# Fitting a helical minibinder to a DNA methyltransferase

The target is a class I SAM-dependent DNA methyltransferase, or possibly one domain of it: MQENLKEIYKEFEFLNTQFSSYFNDEEFVNFKKDFEAKNALNYRDFEEFKLEETDKERLKDIQIRLLAYINFCSSKDIKEKRAGVISKTFMPMFLISRLYFTLKEEKLDIQIRKILKEKDELAEEKSLWISKVLPF

The starting binder has 69 residues: SLRREILEARLEIFEDFVEAFHENARELLEVLETESDDKDVVKAFKNFVKSMDRLFEEHRKRLQRLISQ

This is the structural model for those sequences.
């Protein structure tokens, strides 16, 4: 779990170094404020999972910023640093999605272990763990 | 059966992830096709999505075979 979070934060910080000129652009700053107000709920919510509250807040902020970057570039206000830098927003978005569905699988697995223990079917558990939700 | 129900739940979560992947990929591709004059970057991204789709299809087949057992 901590490794997945570190990877997300690393990829987002790499993006920040690529987008630094855009992040300080007054036009983008104004766009981002409006975008966040209109899209405060357009992100994957991690509230149901066992994560530190600071991580939940940071994951929310990262998602909103990534969506703002993508939508700012699509508004035709973008200049020269577009496709080569914009394509890098995908990796942190992908990693956040992977984390979300990994956590959903972990919740299911906890429920499965409880059911198998109650039915004294722990031997079947091994055959069930051969299959994973995600191929990676 | 309990086994079948568990495997079907895993397949459902997997399909939700695949849908999320494609939604994100579609958003980026729209930006790339509209704003990019670098055709190599657009092509590389499309090839990446195709490679991921092959991986997803193989995994889907594996889950489906386990369900049918």
């Amino acid at each position: 779990m901590q490794e997945n979070l570190k990877e997300i934060y690393k990829e987002f910080e790499f993006l920040n170094t690529q987008f630094s000129s855009y992040f300080n652009d007054e036009e983008f700053v104004n766009f981002k404020k409006d975008f966040e107000a209109k899209n405060a709920l357009n992100y994957r919510d991690f509230e149901e999972f066992k994560l530190e509250e600071t991580d939940k807040e940071r994951l929310k902020d990262i998602q909103i910023r990534l969506l703002a970057y993508i939508n700012f570039c699509s508004s035709k206000d973008i200049k020269e640093k577009r496709a080569g830098v914009i394509s890098k927003t995908f990796m942190p978005m992908f990693l956040i999605s992977r984390l979300y569905f990994t956590l959903k699988e972990e919740k299911l697995d906890i429920q499965i272990r409880k059911i198998l223990k109650e039915k004294d079917e722990l031997a079947e558990e091994k055959s069930l763990w051969i299959s994973k939700v995600l191929p990676f | 059966s309990l086994r079948r129900e568990i495997l079907e739940a895993r397949l459902e979560i997997f399909e939700d992830f695949v849908e999320a992947f494609h939604e994100n990929a579609r958003e980026l591709l729209e930006v790339l096709e509209t704003e990019s004059d670098d055709k190599d970057v657009v092509k590389a991204f499309k090839n990446f999505v195709k490679s991921m789709d092959r991986l997803f299809e193989e995994h889907r087949k594996r889950l489906q075979r386990l369900i049918s057992q």

The site is largely helical. The binder's first helix runs from target Ile115 and Leu128, past Asp109, along Phe101, Phe94 and Phe90 to Ile86. Its second helix meets Phe90, Phe94 and the target's terminal loop, Ser131 to Phe136.

All structures and effects on binding described here come from computation rather than experiment. Each round makes several replacements in the reference, meaning the best design so far.

## The middle of the first helix

Round 1 tries A9L/I13V/A25L. Binder Ala9 rests on target Leu108, Ile13 sits against target Phe101, Lys104 and Val133, and Ala25 grazes target Phe90. The prediction flags a possible large affinity loss, so the starting design stays the reference. No reliable bound arrangement emerges. The leucines may crowd their neighbours while valine leaves a gap.

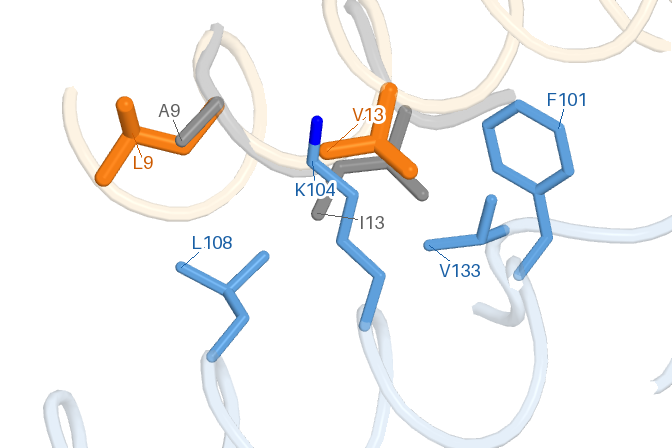
I13V and A9L near target Phe101, Lys104, Leu108 and Val133, with old side chains gray, new ones orange and target residues blue. Throughout, dashed lines are the polar contacts of just the one model drawn; only those that persist from model to model count as bonds in the text.

Round 2 makes L7Y/F17E. Binder Leu7 only brushes target Ser131, whereas Phe17 nestles among target Phe94, Ser97, Arg98, Phe101, Leu134 and Phe136. Computed binding is much weaker, with no trustworthy pose. Putting a charge in that largely hydrophobic pocket is a plausible cost.

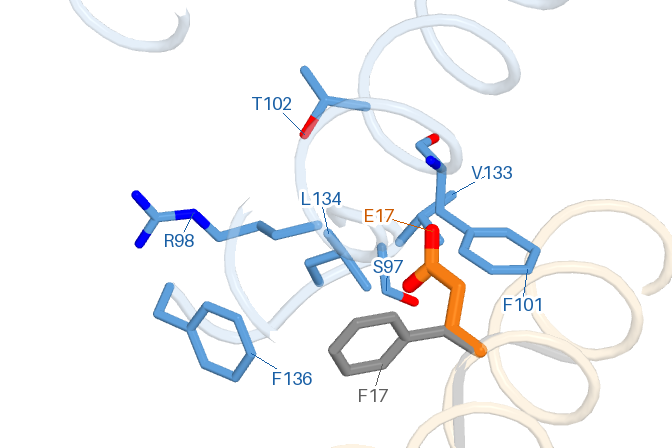
F17E overlaid on the earlier pose, with target Arg98, Phe101, Leu134 and Phe136.

Round 3, I13W/L32S/L55F, enlarges binder Ile13 beside target Phe101, and changes Leu32, on target Ala83, and Leu55, on target Pro135 and Phe136. Carrying these, the binder is predicted to attach far less firmly. Its placement is uncertain, but the added rings may be too bulky.

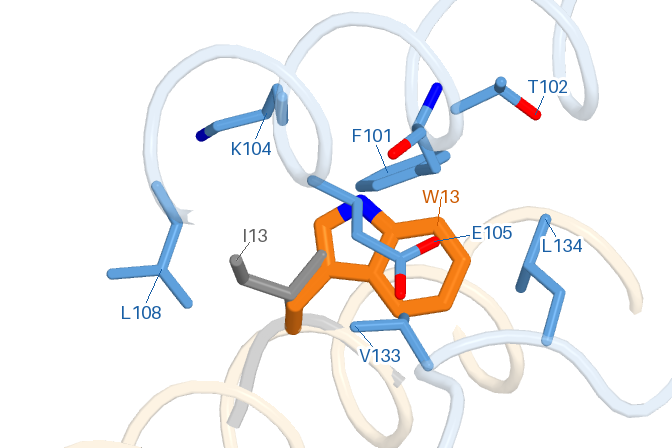
I13W overlaid on the earlier pose, with target Phe101, Lys104 and Val133.

## Around target Asp109 and the edges of the site

Round 4 brings R10Y/I13D/L66R. Binder Arg10 forms a salt bridge with target Asp109, hydrogen-bonds to target Leu128 and Ser131, and lies against target Trp129 and Val133. Binder Ile13 shares Val133, and Leu66 touches target Ser131. The modelled result flags a possible affinity loss.

The binder shifts: its Tyr10 meets target Lys104 and Leu108, its Asp13 finds no lasting partner, and its Arg66 pairs with target Glu105 and Asp109. These pairs apparently fail to repay the lost contacts, which include binder Phe17 against target Phe94.

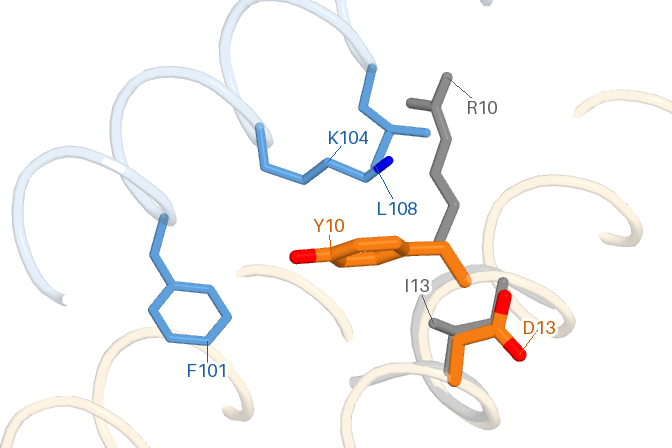
R10Y and I13D near target Phe101, Lys104 and Leu108, with the old binder overlaid on the new pose.

Round 5 tests A20G/L32K/R62M. Binder Ala20 touches target Phe101, Leu32 touches target Ala83, and Arg62 hydrogen-bonds to the backbone of target Ile130. The computation gives much weaker binding and no dependable complex. Glycine may loosen the helix, and methionine cannot donate arginine's hydrogen bond.

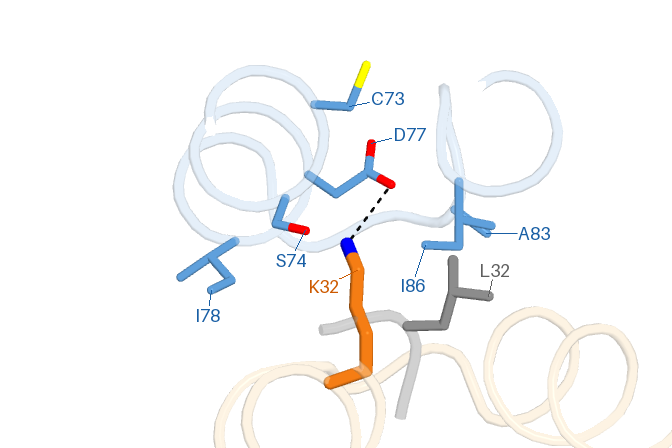
L32K beside target Ala83 and Ile86.

Round 6 introduces D16Y/E35L/L66I. Binder Asp16 leans on target Phe101, Glu35 skims target Ser74 and Arg82, and Leu66 meets target Ser131. With these replacements, the binder is expected to hold far less firmly. No clear pose results, and these modest contacts do not explain so large a loss.

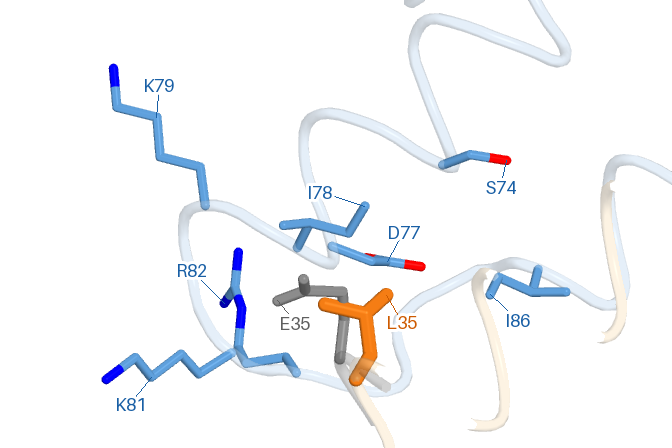
E35L beside target Ser74, Arg82 and Ile86.

Round 7 combines R10E/A25Q/L28Y. Binder Arg10 pairs with target Asp109, Ala25 lies at the edge of target Phe90, and Leu28 covers target Ile86, Ser87 and Phe90. The prediction flags a possible steep drop in affinity. The binder cannot be placed reliably, though repulsion between its Glu10 and target Asp109 is a reasonable suspect.

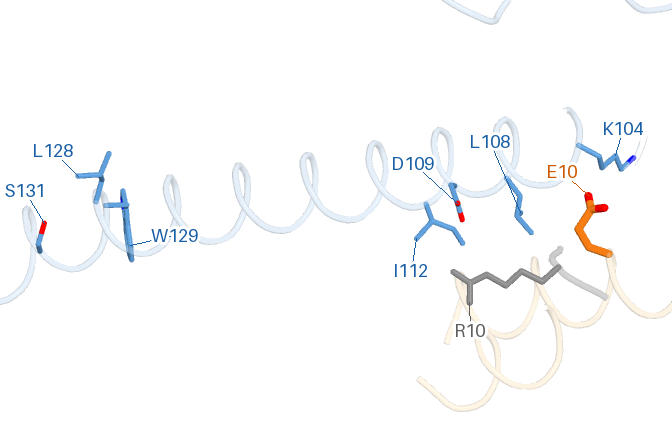
R10E near target Asp109, Leu128 and Ser131.

## The terminal loop and the aromatic pocket

Round 8 applies L7H/F56P. Binder Leu7 hardly reaches target Ser131, while Phe56 lies against target Phe136. Computed binding is far weaker, without a settled pose. Proline lacks the backbone hydrogen that a helix relies on, so it probably distorts the second helix.

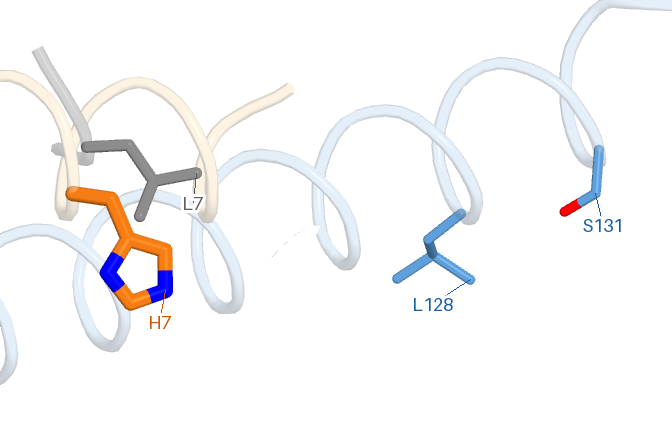
L7H beside target Leu128 and Ser131.

Round 9 uses I13V/F17E/L55R. Binder Ile13 and Phe17 both contact target Phe101, and Leu55 covers target Pro135 and Phe136. So altered, the binder is predicted to attach much less firmly. No convincing complex forms, perhaps because the new charges face a surface that offers little in exchange for their bound water.

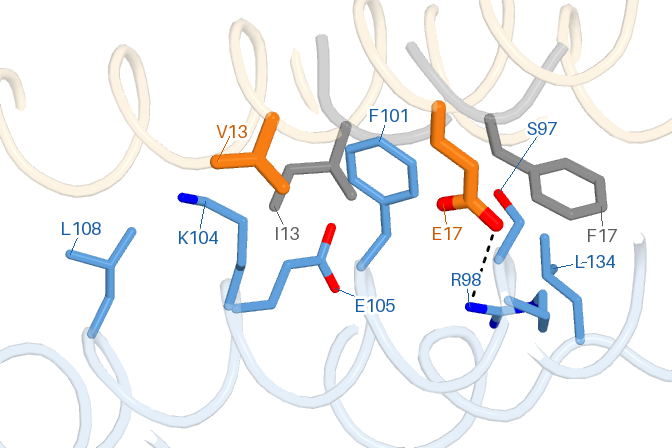
F17E and I13V near target Arg98, Phe101 and Lys104.

Round 10 makes F17M/F21L/H59K. Binder Phe17 fills the pocket, and Phe21 meets target Phe90 and Phe94. Binder His59 hydrogen-bonds to the target backbone at Lys132 and Val133. A possible large affinity loss is flagged in the model, and the pose is unresolved. Methionine and leucine remain hydrophobic, so ring shape may matter, although losing histidine could equally be responsible.

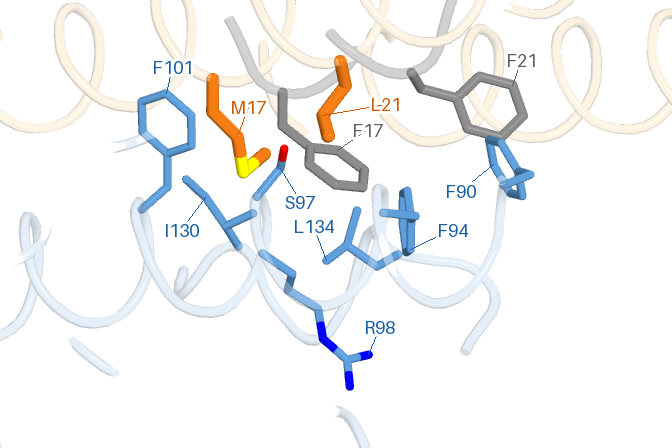
F17M and F21L near target Phe90, Phe94 and Phe101.

Round 11 tries F17S/E35W/L63Y. Besides pocket residue Phe17, it changes binder Glu35, lightly touching target Ser74 and Arg82, and Leu63, lightly touching target Ser131 and Lys132. Binding is computed to be much weaker. No pose can be trusted, but serine would presumably leave much of the pocket empty.

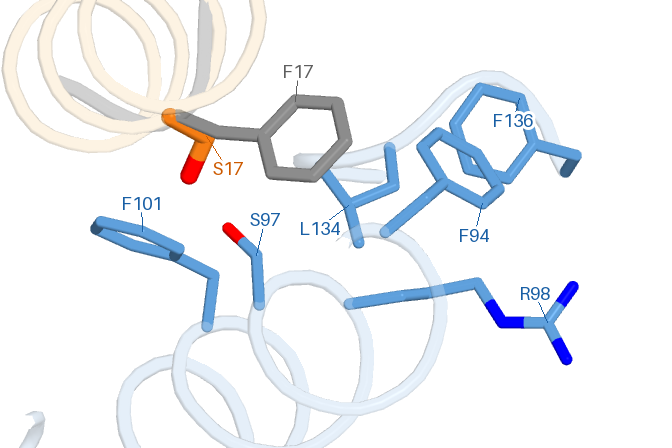
F17S overlaid on the earlier pose, with target Phe94, Phe101 and Phe136.

Round 12 tests R10K/F17E/R62E. Binder Arg10 pairs with target Asp109, Phe17 occupies the pocket, and Arg62 bonds to the backbone of target Ile130. Carrying this set, the binder is expected to attach less firmly.

Binder Lys10 forms salt bridges with target Glu105 and Asp109, while Glu17 pairs with target Arg98 and still touches target Phe101. Binder Glu62 has no consistent partner, and His59 loses its bond to target Val133. The new charge pairs seem a poor trade for aromatic packing and backbone hydrogen bonds.

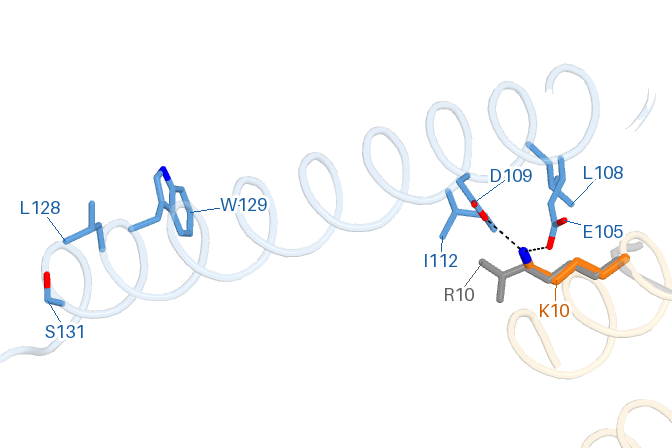
R10K near target Glu105, Leu108 and Asp109.

Round 13 introduces F14Y/F56V/L63E along the target loop. Binder Phe14 rests on target Val133 and Pro135, Phe56 meets target Phe136, and Leu63 grazes target Ser131 and Lys132. The prediction flags a possible major affinity loss, with no secure placement. A buried hydroxyl or reduced cover over the loop could contribute.

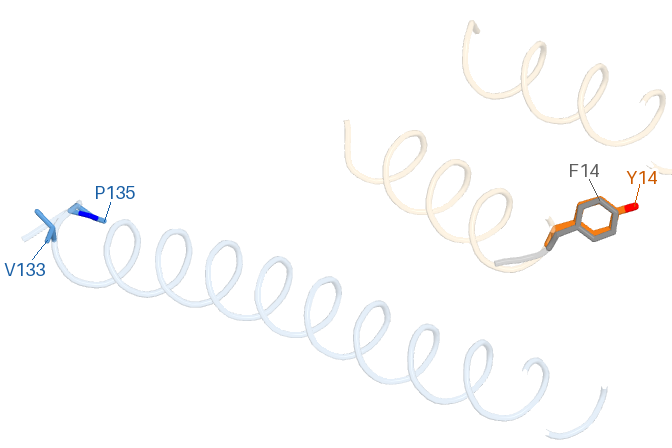
F14Y beside target Val133 and Pro135.

## The acidic patch and the surface around target Phe90

Round 14 brings R10S/A20S/L63M. Binder Arg10 reaches target Asp109, Ala20 touches target Phe101, and Leu63 skirts the target loop. Computed binding is far weaker, and the arrangement is uncertain. Serine at position 10 is short and uncharged, so the missing salt bridge is one likely cost.

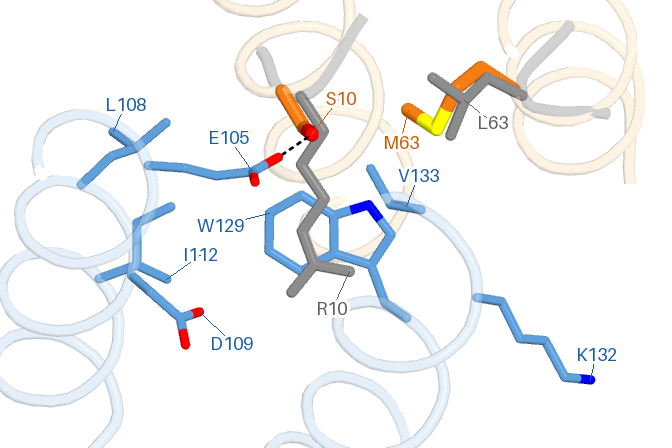
R10S and L63M with target Glu105, Asp109 and Lys132.

Round 15 applies R10K/T34S, still to the starting design. Binder Arg10 links target Asp109 to Leu128 and Ser131, while binder Thr34 has no regular target contact. Carrying this pair, the binder is predicted to attach more firmly, and it becomes the reference.

Binder Lys10 pairs with both target Glu105 and Asp109, touches target Leu108 and Val133, and bonds to the backbone of target Ser131. Nearby, binder Arg3 gains a salt bridge to target Glu125, and binder Leu2 and Leu7 pick up target Lys119 and Leu128, though binder Ala9 leaves target Leu108. Since binder Ser34 also stays clear of the target, lysine is the likelier contributor, but it is not tested alone. In round 12, its companions may have masked a benefit.

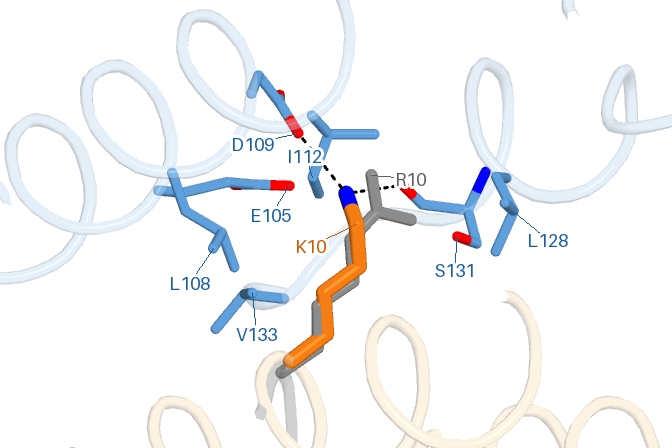
R10K with target Glu105, Asp109, Ser131 and Val133.

Round 16 makes K10D/F48D in the new reference. Binder Lys10 bridges target Glu105 and Asp109, and Phe48 lies on target Phe90. The model flags a possible severe affinity loss, so neither replacement is kept. No reliable pose remains. One aspartate would face like charges and the other an aromatic ring, and both may hurt.

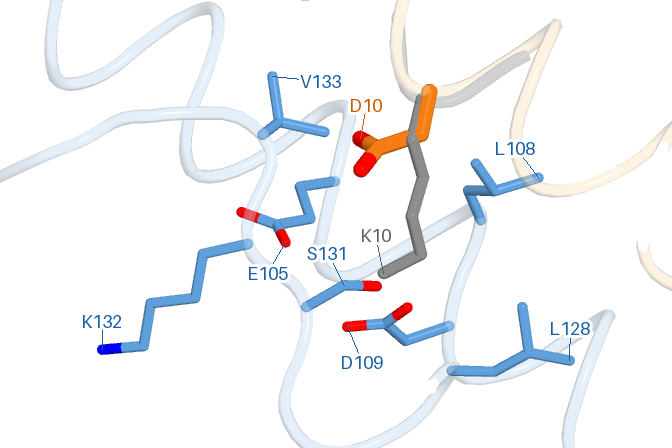
K10D overlaid on the earlier pose, with target Glu105 and Asp109.

Round 17 tries I6L/A20T/L28H. In the reference, binder Ile6 contacts target Ile112 and Leu128, Ala20 just brushes target Arg44, Ser97 and Phe101, and Leu28 covers target Ile86, Ser87 and Phe90. Computed binding is tighter, and all three replacements are kept.

Binder Leu6 retains the same partners, and Thr20 hydrogen-bonds to target Arg44. Binder His28 settles among target Ile70, Ile86, Phe90 and Met93 and hydrogen-bonds to target Thr89. Binder Ala9 also regains target Leu108. Adding hydrogen bonds while preserving packing may explain the gain, though no single replacement can be credited.

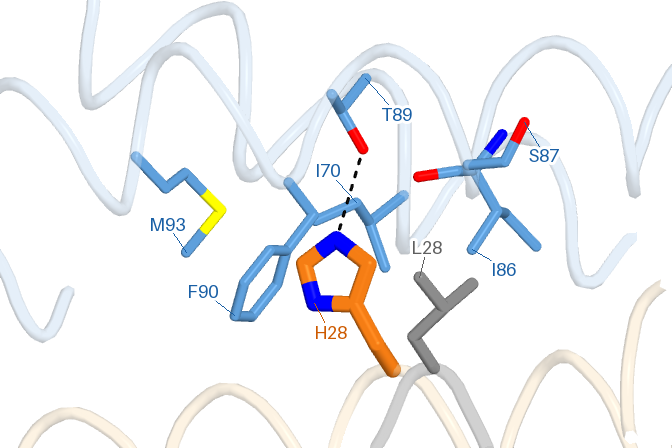
L28H among target Ile70, Ile86, Thr89, Phe90 and Met93.

## The whole interface

The best design carries I6L/R10K/A20T/L28H/T34S and is predicted to bind far more tightly than the start, with a confidently modelled interface: SLRRELLEAKLEIFEDFVETFHENAREHLEVLESESDDKDVVKAFKNFVKSMDRLFEEHRKRLQRLISQ

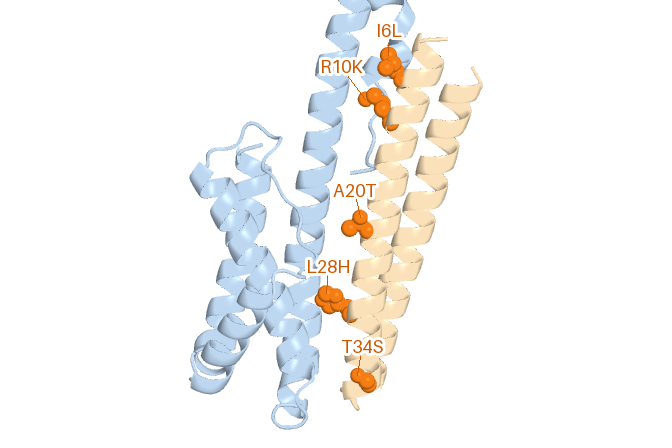
The final complex, with the target pale blue, the binder pale orange and side chains that differ from the start as orange spheres.

The predictions favor a hydrophobic centre with well-placed polar groups around it. Binder Phe17 fills the pocket between target Phe94, Phe101 and Phe136, with binder Ile13 alongside. Binder Phe21, Phe45 and Phe48 gather on target Phe90. Binder Phe14, Met52 and Leu55 cover the terminal loop, while binder His59 holds its backbone.

Around that centre, they favor a positive side chain at binder position 10, where lysine reaches target Glu105 and Asp109. Position 6 suits an aliphatic residue, position 20 a threonine facing target Arg44, and position 28 a histidine that both packs and hydrogen-bonds. Polarity alone is no guarantee, since serine at 20 and tyrosine at 28 appear in much poorer variants.

Because the replacements come in groups, the warnings are inferences. The predictions disfavor acidic or neutral residues at binder position 10, giving up the ring at 17, new charges on the hydrophobic face, and proline or glycine within the helices.